Replacing residues in a nanobody against dihydroneopterin aldolase

Covering a charged protein surface means stripping water from it, and a binder must repay that cost with well-placed contacts. This is the problem posed by 7,8-dihydroneopterin aldolase from Imperialibacter, where the site mixes charged, polar and nonpolar side chains across helices and loops. All structures and binding outcomes here come from computer models, not measurements.

Target sequence: MQGKIALKGLMFHSFHGVHSFERERGNDFRIDLVFQTDISKAALSDKLADTLDYEEVYQIVAEIMEVPVNLLEHLAYKISEKLFEEYTEVKILDITVAKILPPLEGRCEESSVSLVRHR

Starting nanobody: QVQLQESGGGLVQAGGSLKLSCTASGLTSDISALGWFRQIARKKREFVASISSDGRYTNYLDSVKGRFIISRDDAKNTLYLQMNSLKPEDTAVYYCAALRGLRRIRRPELYDYWGQGTQVTVSS

Backbone model:
Amino acid sequence: MQGKIALKGLMFHSFHGVHSFERERGNDFRIDLVFQTDISKAALSDKLADTLDYEEVYQIVAEIMEVPVNLLEHLAYKISEKLFEEYTEVKILDITVAKILPPLEGRCEESSVSLVRHR
Amino acid sequence: QVQLQESGGGLVQAGGSLKLSCTASGLTSDISALGWFRQIARKKREFVASISSDGRYTNYLDSVKGRFIISRDDAKNTLYLQMNSLKPEDTAVYYCAALRGLRRIRRPELYDYWGQGTQVTVSS
Repeated sequence: MQGKIALKGLMFHSFHGVHSFERERGNDFRIDLVFQTDISKAALSDKLADTLDYEEVYQIVAEIMEVPVNLLEHLAYKISEKLFEEYTEVKILDITVAKILPPLEGRCEESSVSLVRHR
Repeated sequence: QVQLQESGGGLVQAGGSLKLSCTASGLTSDISALGWFRQIARKKREFVASISSDGRYTNYLDSVKGRFIISRDDAKNTLYLQMNSLKPEDTAVYYCAALRGLRRIRRPELYDYWGQGTQVTVSS
């Protein structure tokens, strides 16, 4: 039974960006993750050990968000690489990395990068 | 009941090779990965390599990448670790282990099943 496990709306205040004021003051970021994997074992067993531990996933993302990088694309790549390295049963990962209220001349609610990666 | 038994350890000179084996019985459908860990005295077990339950995906500790090769033979229910270009710092007790579920493959504390270990000693 193929299914989707999602962690959406992970919020961080972090210092990613190319501008010095971004590195100094930071921006708010949202991370959305969707894992496509076989959910049959957890669906049948009702056991926590048979599903993805979202607290562990959160910690992985949080560690990466602590180290400033320049581009949202690079951030999305780093997060997806680490998740594939850590979770061998995850086959497909959708990730969105959004910078909230990015510094533009006009009003913009977010700028974002979305990736779909296959193992 | 899941049972794991390692073999193939021993003494080898630096630069040499060894092939470790782990026979497995009683593996259940919820096993997501098989792995090798190593332990130097009085230290925590260190991740060495893993292979997914379907055999398609492997992972390695950076310091062994390119020197060690994990593989499995499903017909024999056997996991292997081919260790090449061995160094004195590879000296350790090597353990075979099995992981249940969607858990982090590099965390020894998350593995439910362990073998008894086999000693590998690399002399200079």

Numbering runs sequentially along each chain, without an antibody scheme. Every replacement is made in the binder's current lead, initially the starting nanobody, which has no reliably modelled position on the target.

Problem 1. G becomes W at position 101, a CDR3 site with no established contacts. Is the binder predicted to attach better?

Solution. No, less well. Its placement stays uncertain, so contacts cannot explain the result, and glycine remains.

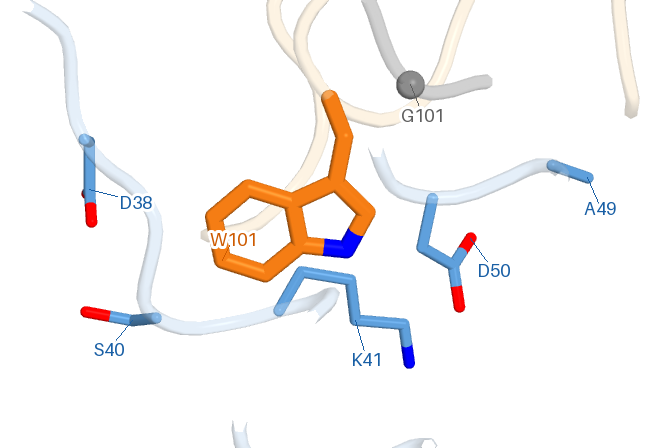
G to W at position 101 near target D38, S40, K41, A49 and D50, with the old side chain gray, the new orange and target residues blue. Only one of the repeated predictions is pictured each time, with dashes for its possible hydrogen bonds; the description keeps to bonds found in a majority of the models.

Problem 2. D54 in CDR2 has no known partner. Would D to W at position 54 be a step backward?

Solution. Yes, predicted binding worsens. Trading a carboxylate for a large aromatic ring yields no dependable pose, and the lead stands.

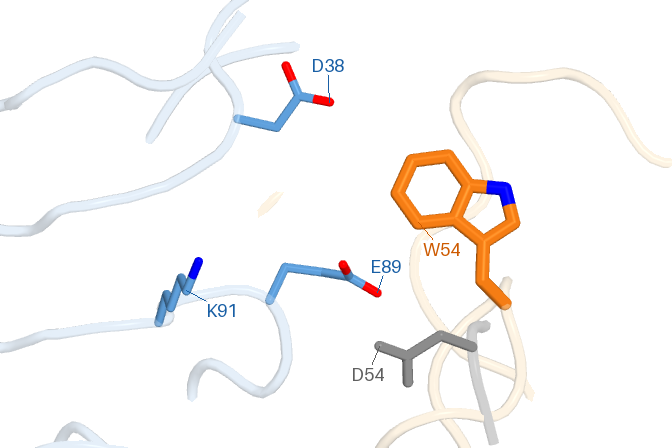
D to W at position 54, with target D38, E89 and K91.

Problem 3. At the same unplaced residue, does D to V at position 54 give tighter modelled binding?

Solution. No, less tight, and still without a settled pose. Neither hydrophobic option displaces the aspartate.

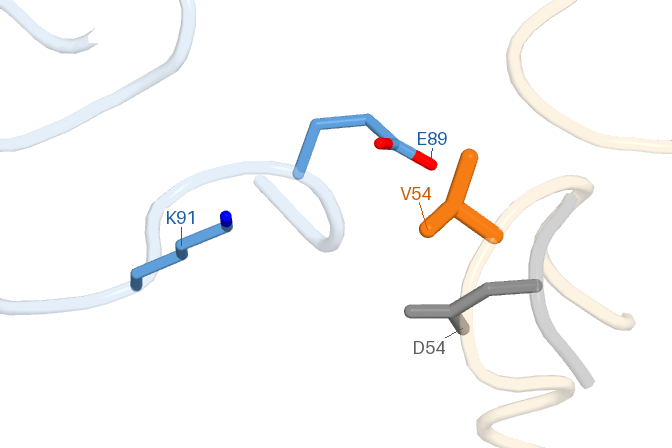
D to V at position 54, beside target E89 and K91.

Problem 4. Characterise the effect of L to M at position 34, a CDR1 residue with no assigned contacts.

Solution. Unfavourable: computed binding suffers. The more flexible side chain leaves the docking unresolved, and leucine stays.

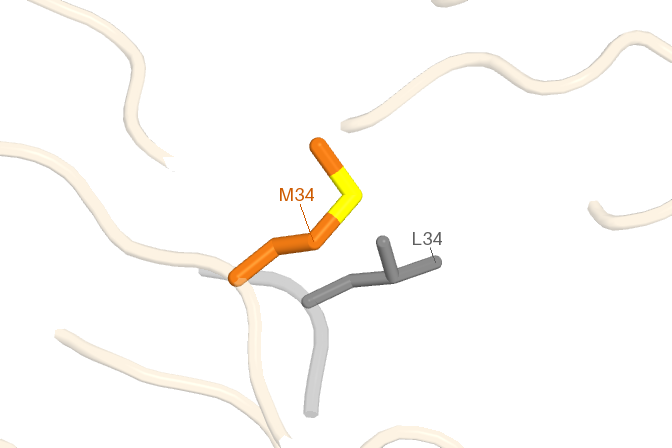
L to M at position 34, with no target residue near enough to draw.

Problem 5. L102 in CDR3 has no defined contacts. What is the predicted consequence of L to A at position 102?

Solution. Decline. Trimming the side chain to a methyl group produces no credible complex, so the lead is unchanged.

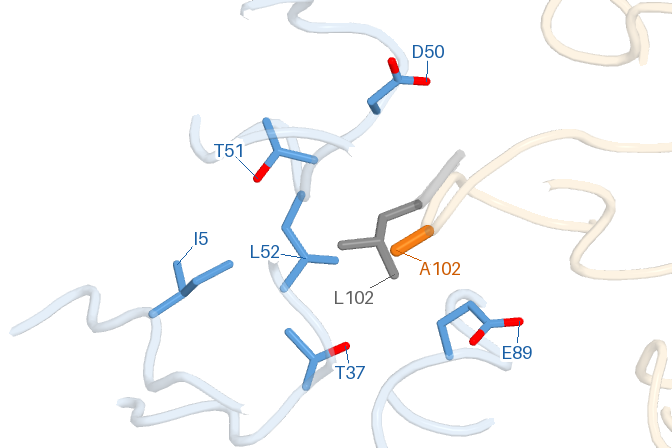
L to A at position 102, among target I5, T37, D50, T51, L52 and E89.

Problem 6. Y to E at position 57 in CDR2 accompanies L to Q at position 102; neither original residue has a reliable partner. Is binding gained or reduced?

Solution. Reduced, in the prediction, and both are dropped. The pose remains doubtful, and the two effects cannot be separated.

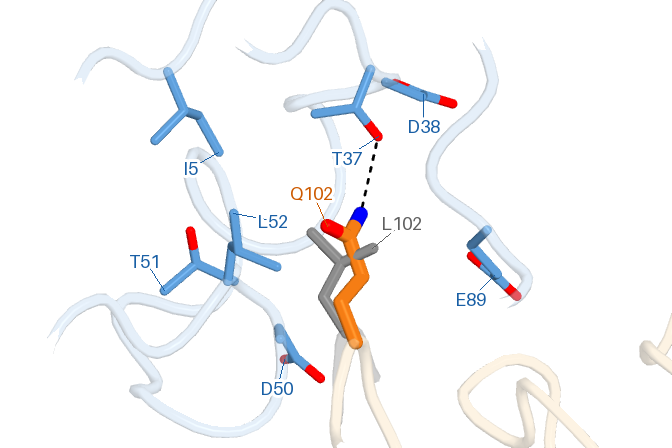
L to Q at position 102, with target residues including T37, D50, T51, L52 and E89.

Problem 7. With L102 still unplaced, is the binder expected to attach better after L to T at position 102?

Solution. No, less well. The small polar residue brings no trustworthy pose, and leucine is retained.

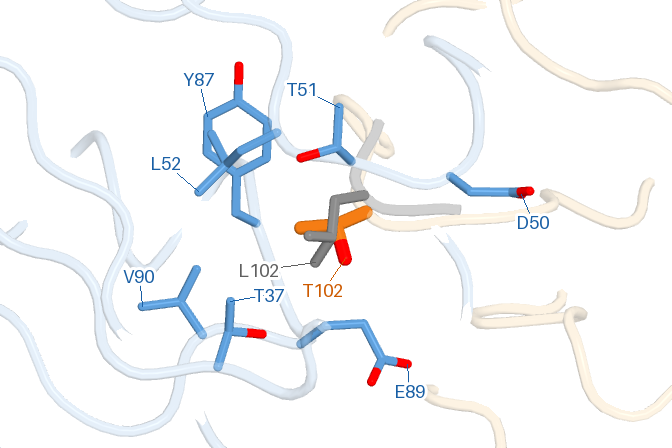
T in place of L at position 102, near target T37, D50, T51, L52, Y87, E89 and V90.

Problem 8. Would L to E at position 102, putting a negative charge at that same unplaced site, set the binder back?

Solution. Yes, modelled binding worsens and the lead stands. There is again no reliable interface to explain why.

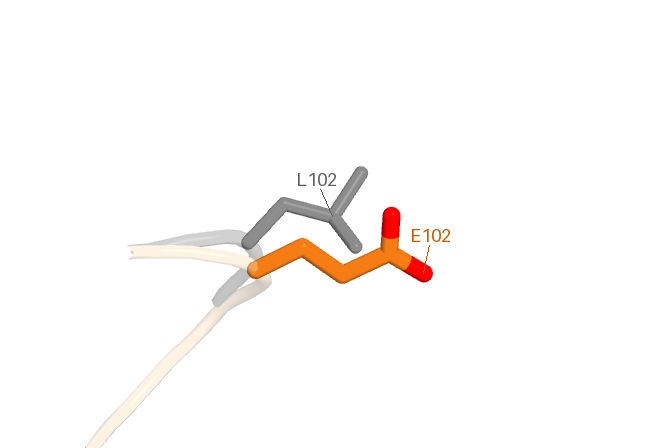
L to E at position 102, with the old binder overlaid on the new pose and no target residue in range.

Problem 9. L to F at position 102 comes with R to K at position 106, both CDR3 sites without established contacts. Does this variant bind more tightly?

Solution. Yes, it is predicted to, and it becomes the current lead. A credible pose appears, with F102 resting against target T37, T51, L52, Y87, E89 and V90, and its backbone hydrogen-bonding to that of A49. Binder K106 forms a salt bridge with target E85 but lies near the like-charged K82. An aromatic ring may fill this partly nonpolar patch better than L, A, Q, T or E, though neither replacement can be credited alone.

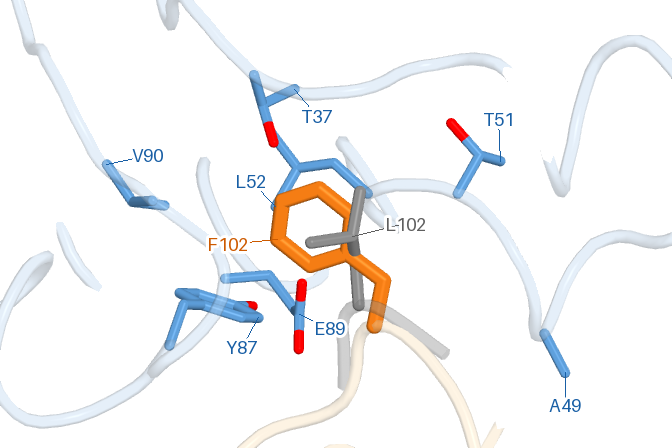
L to F at position 102, surrounded by target T37, A49, T51, L52, Y87, E89 and V90.

Problem 10. Binder K106 pairs with target E85 while sitting close to K82. Characterise the effect of K to S at position 106.

Solution. Favourable: predicted binding improves, and serine is carried forward. S106 hydrogen-bonds to target E86, partly through backbone, while binder N59 now meets E85. Relief from repulsion by K82, together with these bonds, probably outweighs the lost salt bridge.

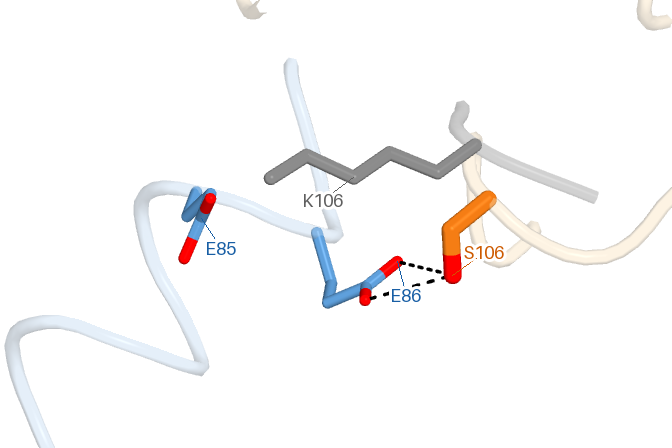
K to S at position 106, beside target E85 and E86.

Problem 11. I105 in CDR3 lies against target E85 and E86, sharing a backbone-to-backbone hydrogen bond with E86. What follows from I to K at position 105?

Solution. Improvement, a large one in the prediction, making this the current lead. K105 keeps that bond, adds another backbone hydrogen bond to E86 and forms a salt bridge with E89. Elsewhere, binder Y57 gains contact with target T88, F102 reaches D50, and R103 forms a salt bridge with E56. Binder S32 loses its hydrogen bond to T88 and its packing on E89. A positive charge likely suits these acidic surroundings better than a hydrocarbon, and may help the whole loop settle.

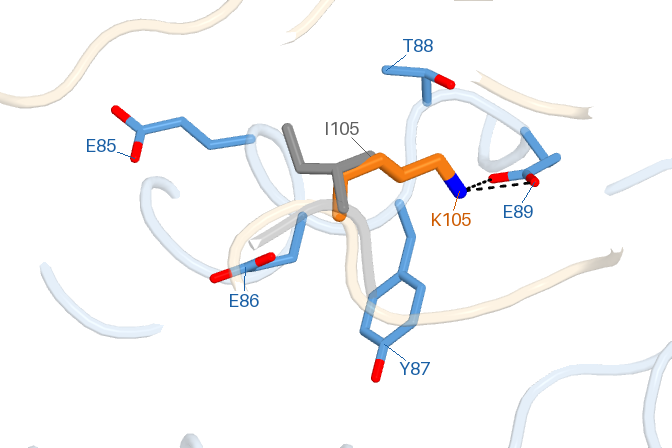
I to K at position 105, with target E85, E86, Y87, T88 and E89.

Problem 12. S32 in CDR1 now only grazes target E89. Is binding gained or reduced with S to T at position 32?

Solution. Neither; the prediction is about the same, and serine stays. Threonine also just brushes E89, so its extra methyl apparently contributes little.

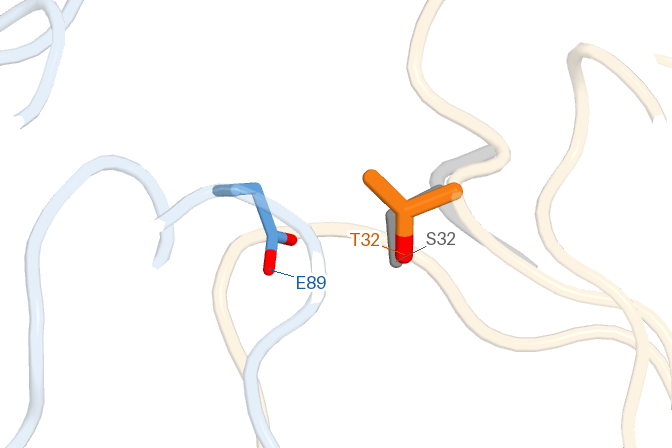
S to T at position 32, next to target E89.

Problem 13. Binder G101 makes glancing contact with target A49 and E89. After G to K at position 101, is the binder predicted to attach better?

Solution. No, far less well, and glycine is kept. The model can no longer place the binder reliably. Since tryptophan also fared worse here in the starting design, the loop may need glycine's small size or backbone freedom next to position 102.

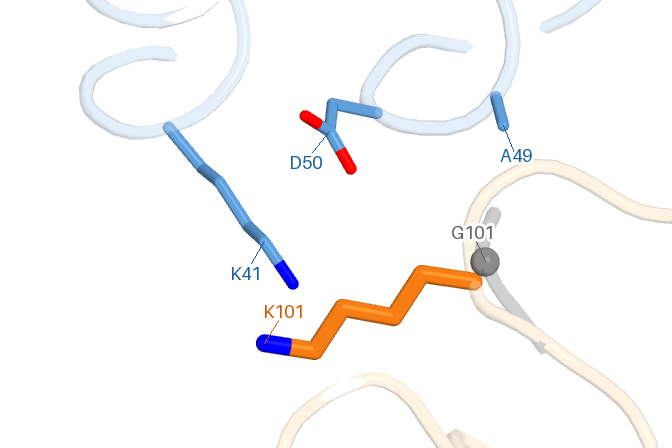
G to K at position 101, overlaid on the earlier design's pose near target K41, A49 and D50.

Problem 14. R104 in CDR3 forms salt bridges with target E63 and E86, lies against I60, E86 and Y87, and makes a backbone hydrogen bond to E56, though the positive K82 is close. Would R to L at position 104 be a step backward?

Solution. Yes, computed binding worsens, so arginine remains. Leucine preserves the packing and the bond to E56, and adds packing on E56. However, both salt bridges vanish, as does the backbone-to-backbone bond between binder K105 and target E86. Here the paired charges seem worth more than escaping K82.

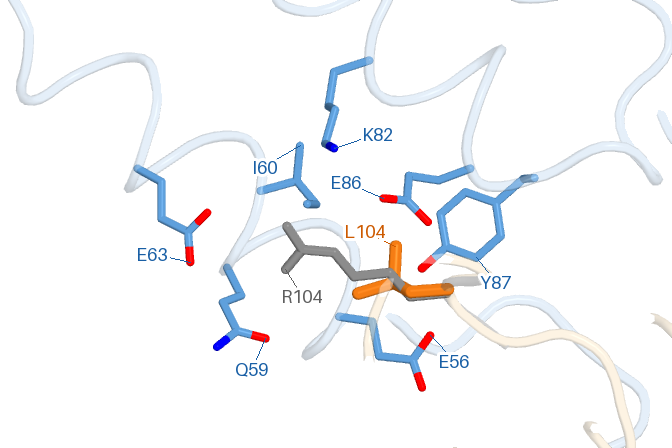
R to L at position 104, among target E56, Q59, I60, E63, K82, E86 and Y87.

Problem 15. S29 in CDR1 has only marginal contact with target K41. Does S to V at position 29 give tighter predicted binding?

Solution. No, about as tight, and the lead stands. Valine finds no lasting partner, suggesting that this position lies outside the working interface.

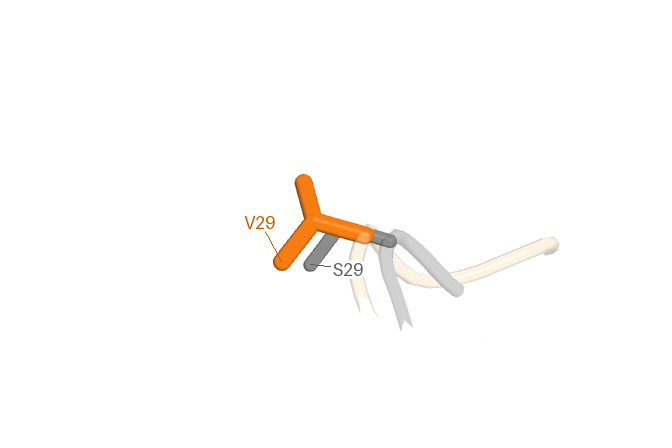
S to V at position 29, with no target residue close enough to show.

The best design overall comes from step 11 and carries L to F at position 102, I to K at position 105 and R to S at position 106. It is predicted to bind far better than the start, with moderate confidence in its interface.

Final nanobody: QVQLQESGGGLVQAGGSLKLSCTASGLTSDISALGWFRQIARKKREFVASISSDGRYTNYLDSVKGRFIISRDDAKNTLYLQMNSLKPEDTAVYYCAALRGFRRKSRPELYDYWGQGTQVTVSS

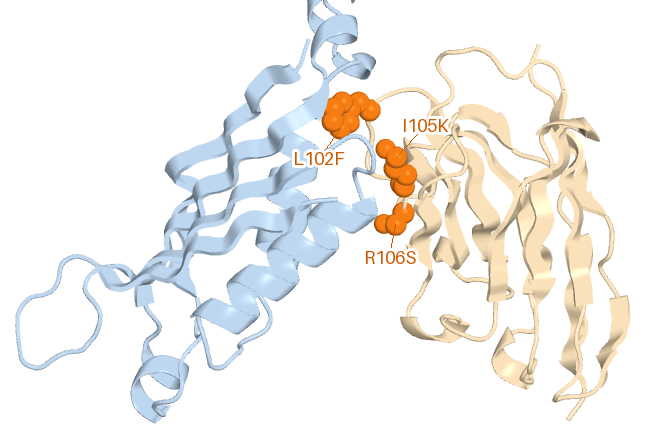
The final complex, with the target pale blue, the binder pale orange and side chains that differ from the start as orange spheres.

The predictions favour a binder whose CDR3 carries the interface. They prefer glycine at 101, followed by an aromatic ring at 102 against target L52, Y87 and V90. Positive side chains come next: R103 facing E56, R104 facing E63 and E86, and K105 facing E89. Position 106 does better with a small, neutral hydrogen-bonding residue directed at E86. Supporting contacts, never tested singly, join binder Y57 to target T88 and R119, and binder N59 and framework K65 to E85.

The models argue against bulk at 101, small or polar residues at 102, hydrocarbon side chains at 104 or 105, and lysine at 106 near target K82. Although the site is acidic, positive charge appears to help only where the loop can accommodate it and a carboxylate is within reach.